Stepwise changes to a minibinder against a Serratia fimbrial protein

The target is a fimbrial protein from Serratia.

Target sequence: MSKKKFMIRVFILLWINGWSIFPVWSNANIFFKVTVLSSPSCIINGNYPIVINFGKEVMTTRVDGKNYREAVNYSLTCERPSSLSMRMLIQGAVADFDSSALRTSMPSLGVIFFAGGNKWPINTMSGFNYYTPPRIEAVLVKEKDKELHAGEFTAAATLEVFYQ

Starting binder sequence: ELPKYYYFDFAVLAAKGRLSDEDDDDDEEDEEEFRERMREKLREQMEELAEEQEERKREMEEMRREREREQ

In silico complex, binder last:
């Protein structure tokens, strides 16, 4: 058997193997693209209510929008946030004497909120970045020229979070 | 309209306290007893708010799906 014919066959086989690699490269360009419409989810405060305790010794004569200031402790965790730009809202009933304040069970007593040190009216949006959620504070406020009565008070609202 | 905000989630926020006169001298309840009593007082209020917010969340989701079907 001629050695030339054997070398030609080996060379042809190497050529065929080299050329078959090209189709494999074309297969690497096939992309799988899935568009899924999903709502991102957030967990506020671990699904526990956020409770603000002003204590049992709020002096009726010292409520002035300054003295009784409490931090609102909350956490926010979102899965797959679609945007880092977010908004939050405290939704609730307004105090009769101040449309920026949350109504309490006590007449002439309201709660005002601050976000990042700025006054934050209820039922209004406050913008923030997901990784730097604002510090929220709650402060007791009284209707001007009214006397507060001794007794227990409660207020309730919802903290709502949105993507922008 | 709501197209500006694509997701809605909520938590109940509750505030509590007791207003006192300066001459009250019979407060023997400690802070933990006060906290427990006020928690119970708020519980029904907070449950009602949570139910209302779940209904609102469902309504917003339905409006979003309807808008998608019209596209």
């Amino acid at each position: 058997m001629s050695k030339k014919k054997f070398m030609i066959r080996v060379f042809i086989l190497l050529w065929i193997n080299g050329w078959s690699i090209f189709p494999v490269w074309s297969n690497a360009n096939i992309f799988f693209k899935v568009t899924v419409l999903s709502s991102p989810s957030c967990i506020i405060n671990g699904n526990y209510p956020i409770v603000i305790n002003f204590g049992k010794e709020v002096m009726t004569t010292r409520v002035d929008g300054k003295n009784y200031r409490e931090a609102v402790n909350y956490s926010l965790t979102c899965e797959r946030p679609s945007s880092l730009s977010m908004r939050m809202l405290i939704q609730g009933a307004v105090a009769d004497f101040d449309s920026s304040a949350l109504r309490t069970s006590m007449p002439s007593l309201g709660v005002i909120f601050f976000a990042g040190g700025n006054k934050w009216p209820i039922n209004t949006m406050s913008g923030f970045n997901y990784y730097t959620p604002p510090r929220i504070e709650a402060v007791l406020v009284k209707e001007k020229d009214k006397e507060l009565h001794a007794g227990e008070f409660t207020a309730a609202a919802t903290l709502e979070v949105f993507y922008q | 309209e709501l197209p500006k905000y694509y997701y809605f989630d909520f938590a109940v926020l509750a505030a509590k306290g007791r207003l006192s006169d300066e001459d009250d001298d019979d407060d023997e309840e400690d802070e933990e007893e006060f906290r427990e009593r006020m928690r119970e007082k708020l519980r029904e209020q907070m449950e009602e708010l949570a139910e209302e917010q779940e209904e609102r969340k469902r309504e917003m989701e339905e409006m979003r799906r309807e808008r998608e079907r019209e596209q």

All structures described here, and every judgment that a change raises, lowers or preserves binding, come from computation rather than measurement.

Round 1. The model says E29R leaves the interface with the target about as strong as in the starting design. Binder Glu29 lies in a loop and hydrogen-bonds through its backbone to target Lys56, whereas Arg29 makes no lasting contact. Elsewhere, binder Arg18 comes near the like-charged Lys56, and binder Ala15 and Gln45 lose touch with target Ile52 and Ala156, respectively. The loop contact appears to contribute little, and the starting design remains the current lead.

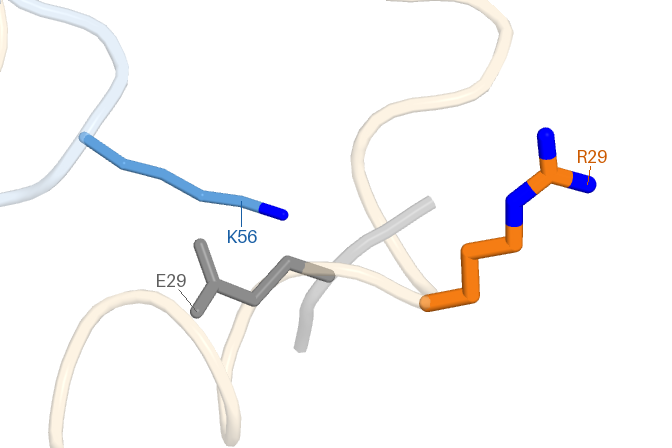
E29R near target Lys56, with the old side chain in gray, the new one in orange and the target's residues in blue. Here and below, any dashes link polar atoms that lie close in one sampled model; the discussion ignores those that don't recur across predictions.

Round 2. The replacement under evaluation is Q53A, and the result is a tighter predicted binder than the current lead. Gln53, on the binder's helix, lies against target Thr158 and hydrogen-bonds to Glu160. Ala53 only grazes these residues, while binder Met60 gains a contact with target Phe162. A small side chain may let the helix settle more closely onto the target, which could be worth more than an exposed hydrogen bond. Q53A is carried forward.

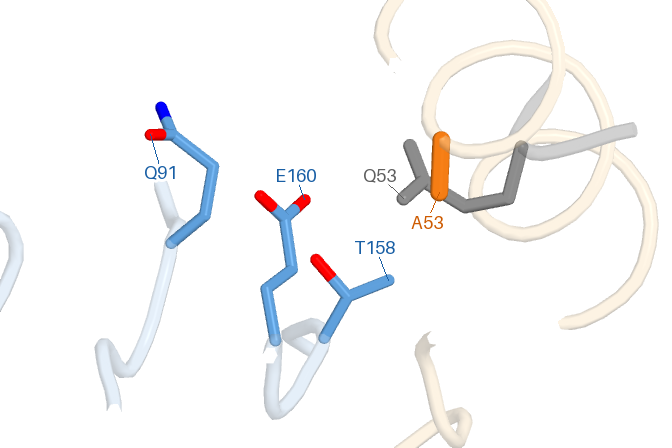
Q53A with target Gln91, Thr158 and Glu160.

Round 3. The pair F8H+A14P stands about level with the current lead in predicted binding. Both positions are in the binder's strand. His8 reproduces the contacts of Phe8 with target Cys42, Met86, Val161, Phe162 and Tyr163, including the backbone hydrogen bond to Val161. Pro14 has no amide hydrogen to donate and loses the backbone bond that Ala14 makes with target Ile50, but it keeps the one with Ile52 and rests against Pro49, Ile50 and Val51. Binder Leu13 also gains nonpolar contacts, while Ala15 loses target Phe54. The added packing may offset the lost bond. Neither replacement is kept.

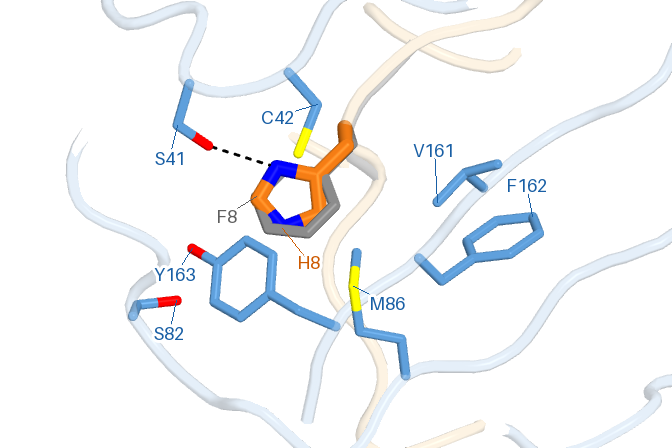
F8H with target Cys42, Met86, Val161, Phe162 and Tyr163.

Round 4. Should F8R+R18M be made, recognition of the target is expected to deteriorate. Binder Arg8 retains most contacts of Phe8 but loses target Met86, and it brings a charge into largely nonpolar surroundings. Binder Met18 preserves the backbone pairing with target Gly55 and Val58 and still touches Lys56 and Glu152. It removes the like-charge approach to Lys56, but also gives up the hydrogen bond from Arg18 to that residue's backbone. Either replacement could account for the decline, and both are discarded.

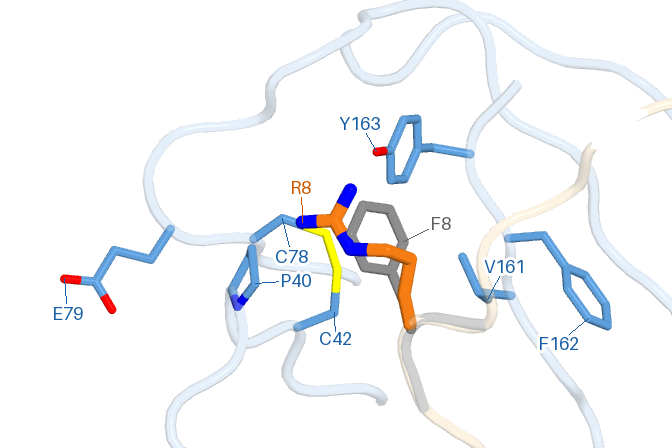
F8R with target Cys42, Val161, Phe162 and Tyr163.

Round 5. The binder carrying D9E is predicted to outperform the current lead. Like Asp9, Glu9 pairs its backbone with target Val161, and the longer residue also touches Cys42. The neighboring part of the binder rearranges: Tyr7 leaves target Glu160 and Phe162, settles against Pro40 and Tyr163, and forms a backbone hydrogen bond with Tyr163. Binder Tyr5 loses its hydrogen bond to target Arg87. Glutamate generally suits a β-strand better than aspartate does, so the gain may reflect better pairing at this end of the strand. D9E joins the current lead.

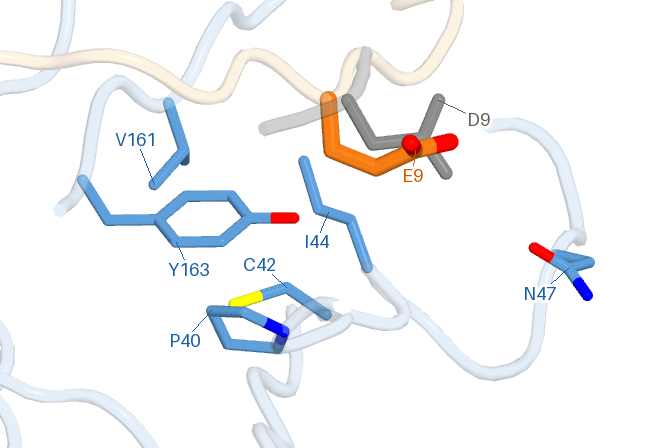
D9E with target Pro40, Cys42, Ile44, Val161 and Tyr163.

Round 6. According to the model, V12A weakens the interface. Binder Val12 and Ala12 make the same backbone hydrogen bond with target Ile50. Binder Leu13 gains a contact with target Ala157 and Gln45 loses one with Ala156, but these shifts do not clearly explain the result. One possibility is that β-branched valine holds the strand in its extended shape better than alanine. Val12 stays.

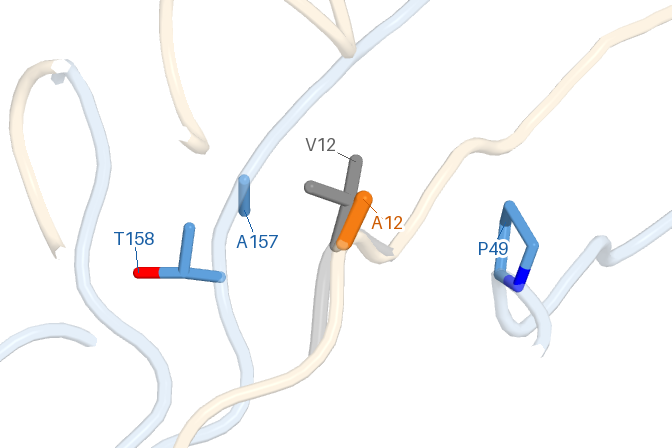
V12A with target Pro49, Ala157 and Thr158.

Round 7. Evaluation of S20V gives a binder predicted to be about as tight as the current lead. Binder Ser20, in the loop just after the strand, forms backbone hydrogen bonds with target Val58 and Thr60. Val20 keeps these and adds side-chain contact with Glu57 and Met59. The extra contact brings no evident benefit, suggesting that this position works mainly through its backbone. Ser20 is retained.

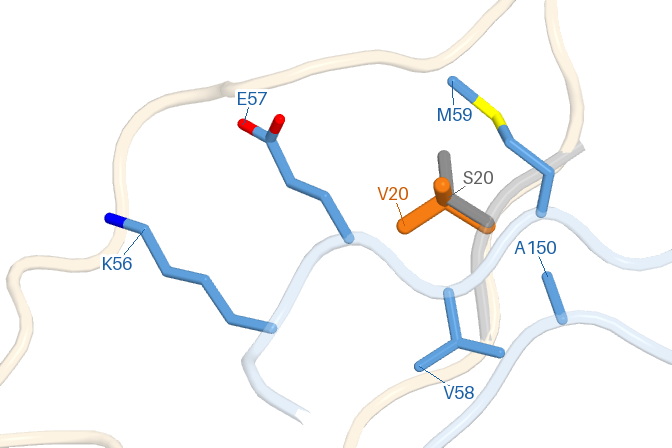
S20V with target Glu57, Val58 and Met59.

Round 8. The set L19Y+Q45E falls far below the current lead in predicted binding. Leu19, at the end of the binder's strand, sits in a mostly nonpolar pocket formed by target Val58, Thr60, Met106, Leu148, Ala150 and Phe153. Tyr19 keeps these neighbors and reaches Leu109 as well, while binder Asp21 loses its hydrogen bond to Thr60. On the binder's helix, Glu45 touches target Ala156 just as Gln45 does. A bulky, hydroxyl-bearing ring may strain the pocket, or a charge beside Ala156 may be costly, and this round cannot separate the two. Both are dropped.

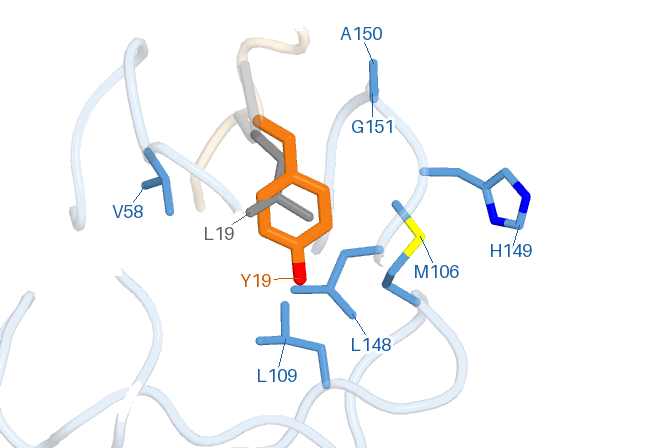
L19Y with target Val58, Met106, Leu109, Leu148 and Ala150.

Round 9. If F8V is made, recognition of the target is predicted to continue essentially unaltered. In the current lead, binder Phe8 lies against target Glu160 and Phe162. Val8 instead contacts Cys42, Val161, Phe162 and Tyr163 and pairs its backbone with Val161. Binder Tyr7 returns to Glu160 and Phe162, giving up Pro40 and its pairing with Tyr163. This end of the strand seems to have alternative arrangements of similar merit. The current lead is unchanged.

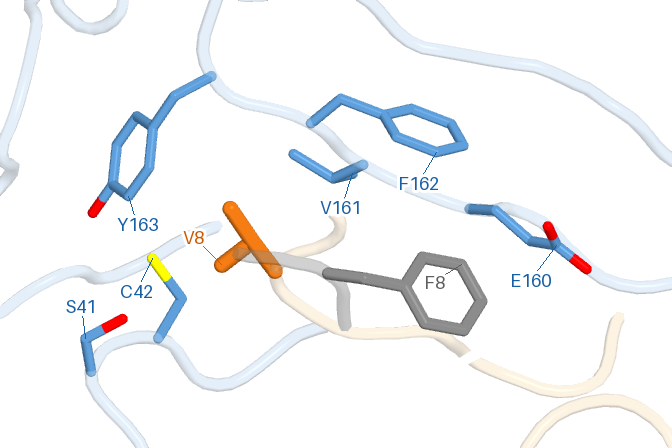
F8V with target Cys42, Glu160, Val161, Phe162 and Tyr163.

Round 10. With A53E, the binder is expected to perform far worse than the current lead. Binder Ala53 makes only slight contact with target Thr158 and Glu160, and the Glu53 variant cannot be placed reliably on the target. Glutamate would restore the bulk of the original glutamine and add a negative charge next to Glu160. Crowding and repulsion together would fit the predicted order of alanine, then glutamine, then glutamate. Ala53 stays.

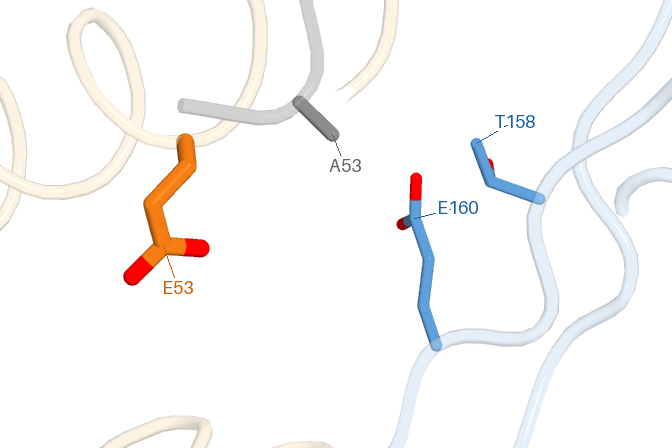
A53E, laid onto the earlier design's pose, with target Thr158 and Glu160.

Round 11. The model says F8I leaves the strength of the interface about the same. Binder Ile8 exchanges the contacts of Phe8 with target Glu160 and Phe162 for a set comprising Cys42, Met86, Val161, Phe162 and Tyr163, with a backbone bond to Val161. As with valine, binder Tyr7 moves from Pro40 and Tyr163 to Glu160. Binder Tyr5 also reaches target Met125. An aromatic ring appears unnecessary at position 8, but the replacement offers no advantage and is not adopted.

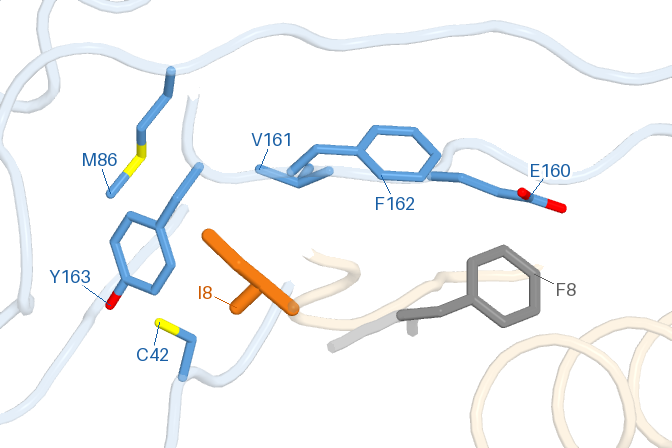
F8I with target Cys42, Met86, Glu160, Val161, Phe162 and Tyr163.

Round 12. The combination F8R+R64S yields a far looser predicted binder than the current lead. Binder Arg8 stays against target Phe162 and forms a salt bridge with Glu160, which Phe8 merely touches. On the binder's helix, Arg64 brushes target Ser39, whereas Ser64 has no stable contact, and Arg56 loses touch with target Gln91. These changes do little to explain so large a drop. Both variants containing Arg8 fare poorly, which casts suspicion on it, but each carries a second replacement. The pair is discarded.

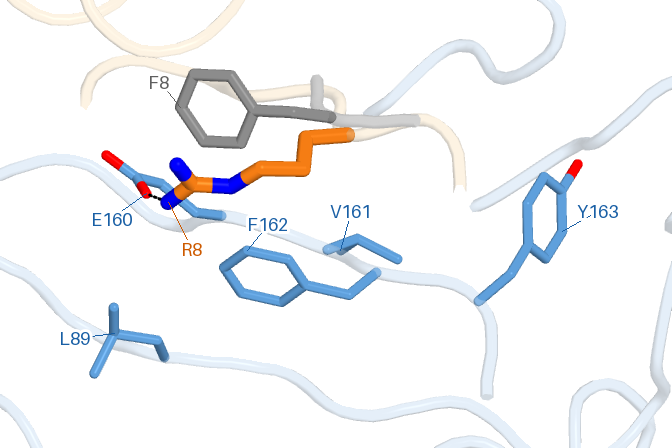
F8R with target Glu160, Val161, Phe162 and Tyr163.

Round 13. L13R ranks far behind the current lead in predicted binding. Leu13, midway along the binder's strand, nestles among target Ile50, Ile52 and Phe113 and pairs its backbone with Ala157. With Arg13, the model finds no dependable binding arrangement. The likely cause is a long, charged side chain directed into a hydrophobic core, where it would lose its water without gaining a countercharge. Leu13 is retained.

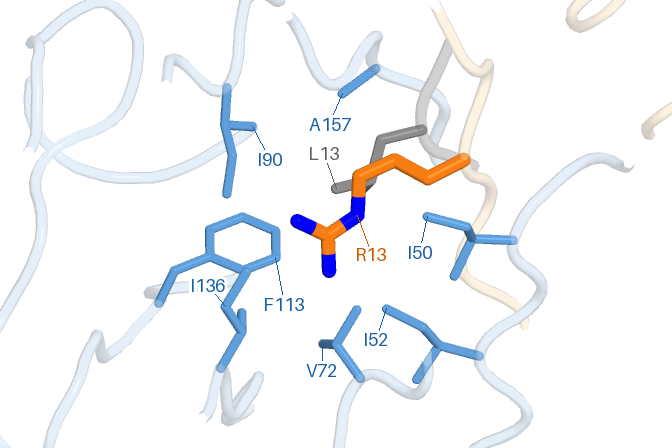
L13R with target Ile50, Ile52, Ile90, Phe113 and Ala157.

Round 14. Should G17E be made, recognition of the target is predicted to deteriorate sharply. Gly17, in the binder's strand, forms a backbone hydrogen bond with target Phe153, and the position of the Glu17 variant on the target is uncertain. Residue 17 falls in the same alternating series as Leu13 and Leu19, so a side chain here would probably point into the target. Glycine may fit because there is little room, although glutamate alone cannot distinguish the effects of size and charge. Gly17 stays.

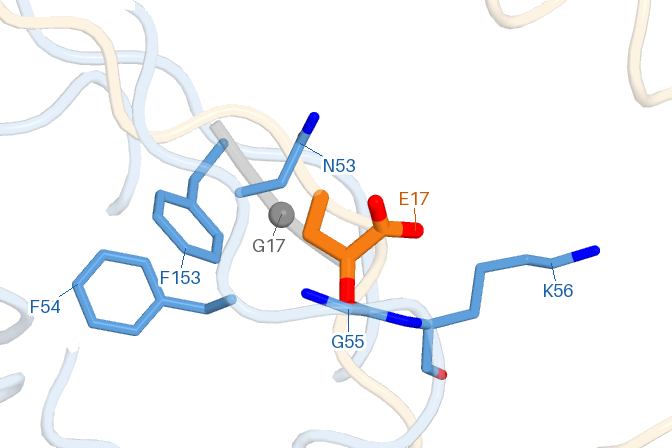
G17E with target Phe54, Gly55, Lys56 and Phe153.

Round 15. The binder carrying F8M roughly matches the current lead in modelled binding. Binder Met8 lies against target Glu160 and Phe162, as Phe8 does, with no contact changes elsewhere. A flexible nonpolar chain can apparently cover this surface as well as a ring, in line with the tolerance of valine and isoleucine. Phe8 remains in the current lead.

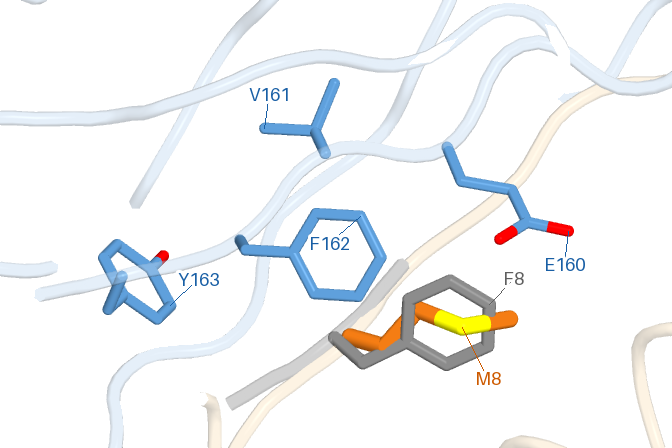
F8M with target Glu160, Val161, Phe162 and Tyr163.

Round 16. The model indicates that E9R+R18H greatly weakens the interface. Binder Arg9 keeps the Cys42 contact and Val161 backbone bond of Glu9, and also touches target Ile44 and Tyr163. Binder His18 keeps the pairing with target Gly55 and Val58 and the contacts with Lys56 and Glu152, adds Gly151, and removes the like-charge approach to Lys56. Binder Tyr5 regains its hydrogen bond to target Arg87. The contacts do not explain the loss. Arginine may suit the nonpolar surroundings of position 9 poorly, or Arg18 may be useful beside the acidic Glu152. Neither replacement is kept.

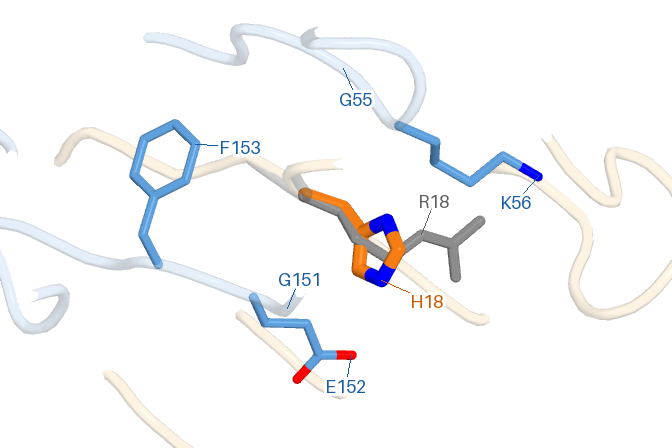
R18H with target Gly55, Lys56, Gly151 and Glu152.

Round 17. K16V, when evaluated, gives a tighter predicted binder than the current lead. In the binder's strand, Lys16 and Val16 both pair through the backbone with target Ile52 and Phe54 and lie against Asn53. The new contacts arise on the binder's helix, where Glu31 meets target Lys56 and Arg35 meets Val51. Valine may stabilize the strand and, being shorter and uncharged, let the helix draw closer. The strand argument would also fit the result at position 12. K16V is carried forward.

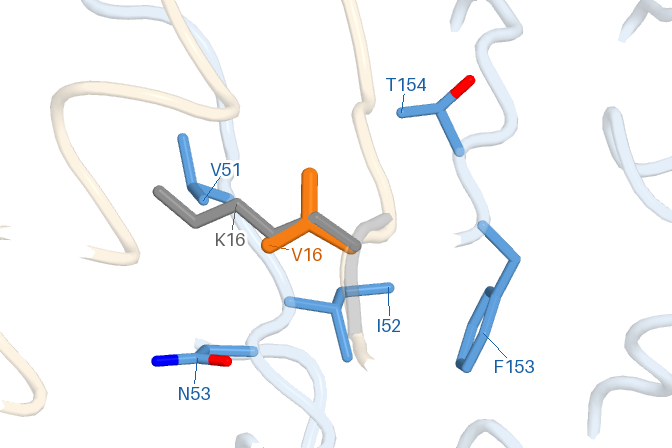
K16V with target Val51, Ile52, Asn53 and Thr154.

Round 18. The set Y6P+R35E outperforms the current lead in predicted binding. Tyr6, in the loop before the binder's strand, touches target Phe162, Tyr163 and Gln164, while Pro6 keeps only Phe162. On the binder's helix, Glu35 preserves the contact of Arg35 with target Val51 and adds a hydrogen bond to Asn53. Binder Arg39 also reaches Val51, whereas Leu2 loses target Met125 and Ala15 loses Ile52 and Phe54. The new hydrogen bond or a loop stiffened by proline could be responsible, and neither replacement is tested alone. Both are kept.

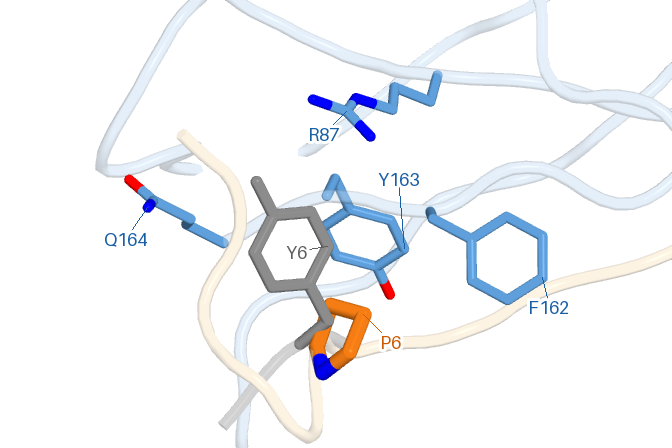
Y6P with target Phe162, Tyr163 and Gln164.

The best design overall combines Y6P+D9E+K16V+R35E+Q53A. It is predicted to bind far better than the starting design, and its interface is modelled with confidence.

Final binder sequence: ELPKYPYFEFAVLAAVGRLSDEDDDDDEEDEEEFEERMREKLREQMEELAEEAEERKREMEEMRREREREQ

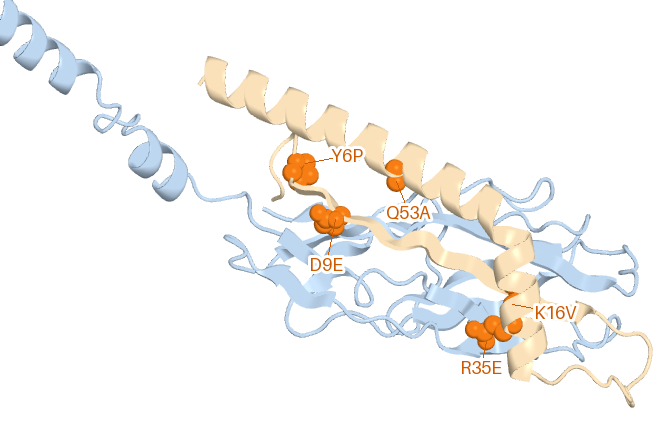
The whole final complex, with the target in pale blue, the binder in pale orange and the side chains that differ from the start as orange spheres.

For this target, the predictions favor a binder strand, spanning about residues 7 to 19, that pairs by its backbone with target Ile50 to Val58 on one side and Gly151 to Tyr163 on the other. The inward-facing binder positions carry nonpolar or minimal side chains: Ala11 against target Ile44 and Ile50, Leu13 against Ile52 and Phe113, glycine at 17, and Leu19 in the pocket around Met106, Leu148 and Phe153. Valine is favored at binder positions 12 and 16, and glutamate over aspartate at 9. Position 8 accepts several nonpolar side chains, and loop positions 20 and 29 tolerate the changes tried.

The binder's helix adds a second layer of contacts. Here the predictions favor alanine at position 53, facing target Thr158 and Glu160, and Glu35 near target Asn53 when accompanied by Pro6. The final model also has salt bridges from binder Arg37 and Lys41 to target Glu152 and from binder Arg56 to target Glu160, although these binder positions are never varied.

The predictions most clearly disfavor arginine at binder position 13 and glutamate at 17 or 53. Arginine at 8 or 9, tyrosine at 19, glutamate at 45, serine at 64 and removal of Arg18 also call for caution, though each appears only in paired replacements. Overall, the predictions favor keeping charge and bulk out of the tight, nonpolar sites and choosing side chains that support the paired strand.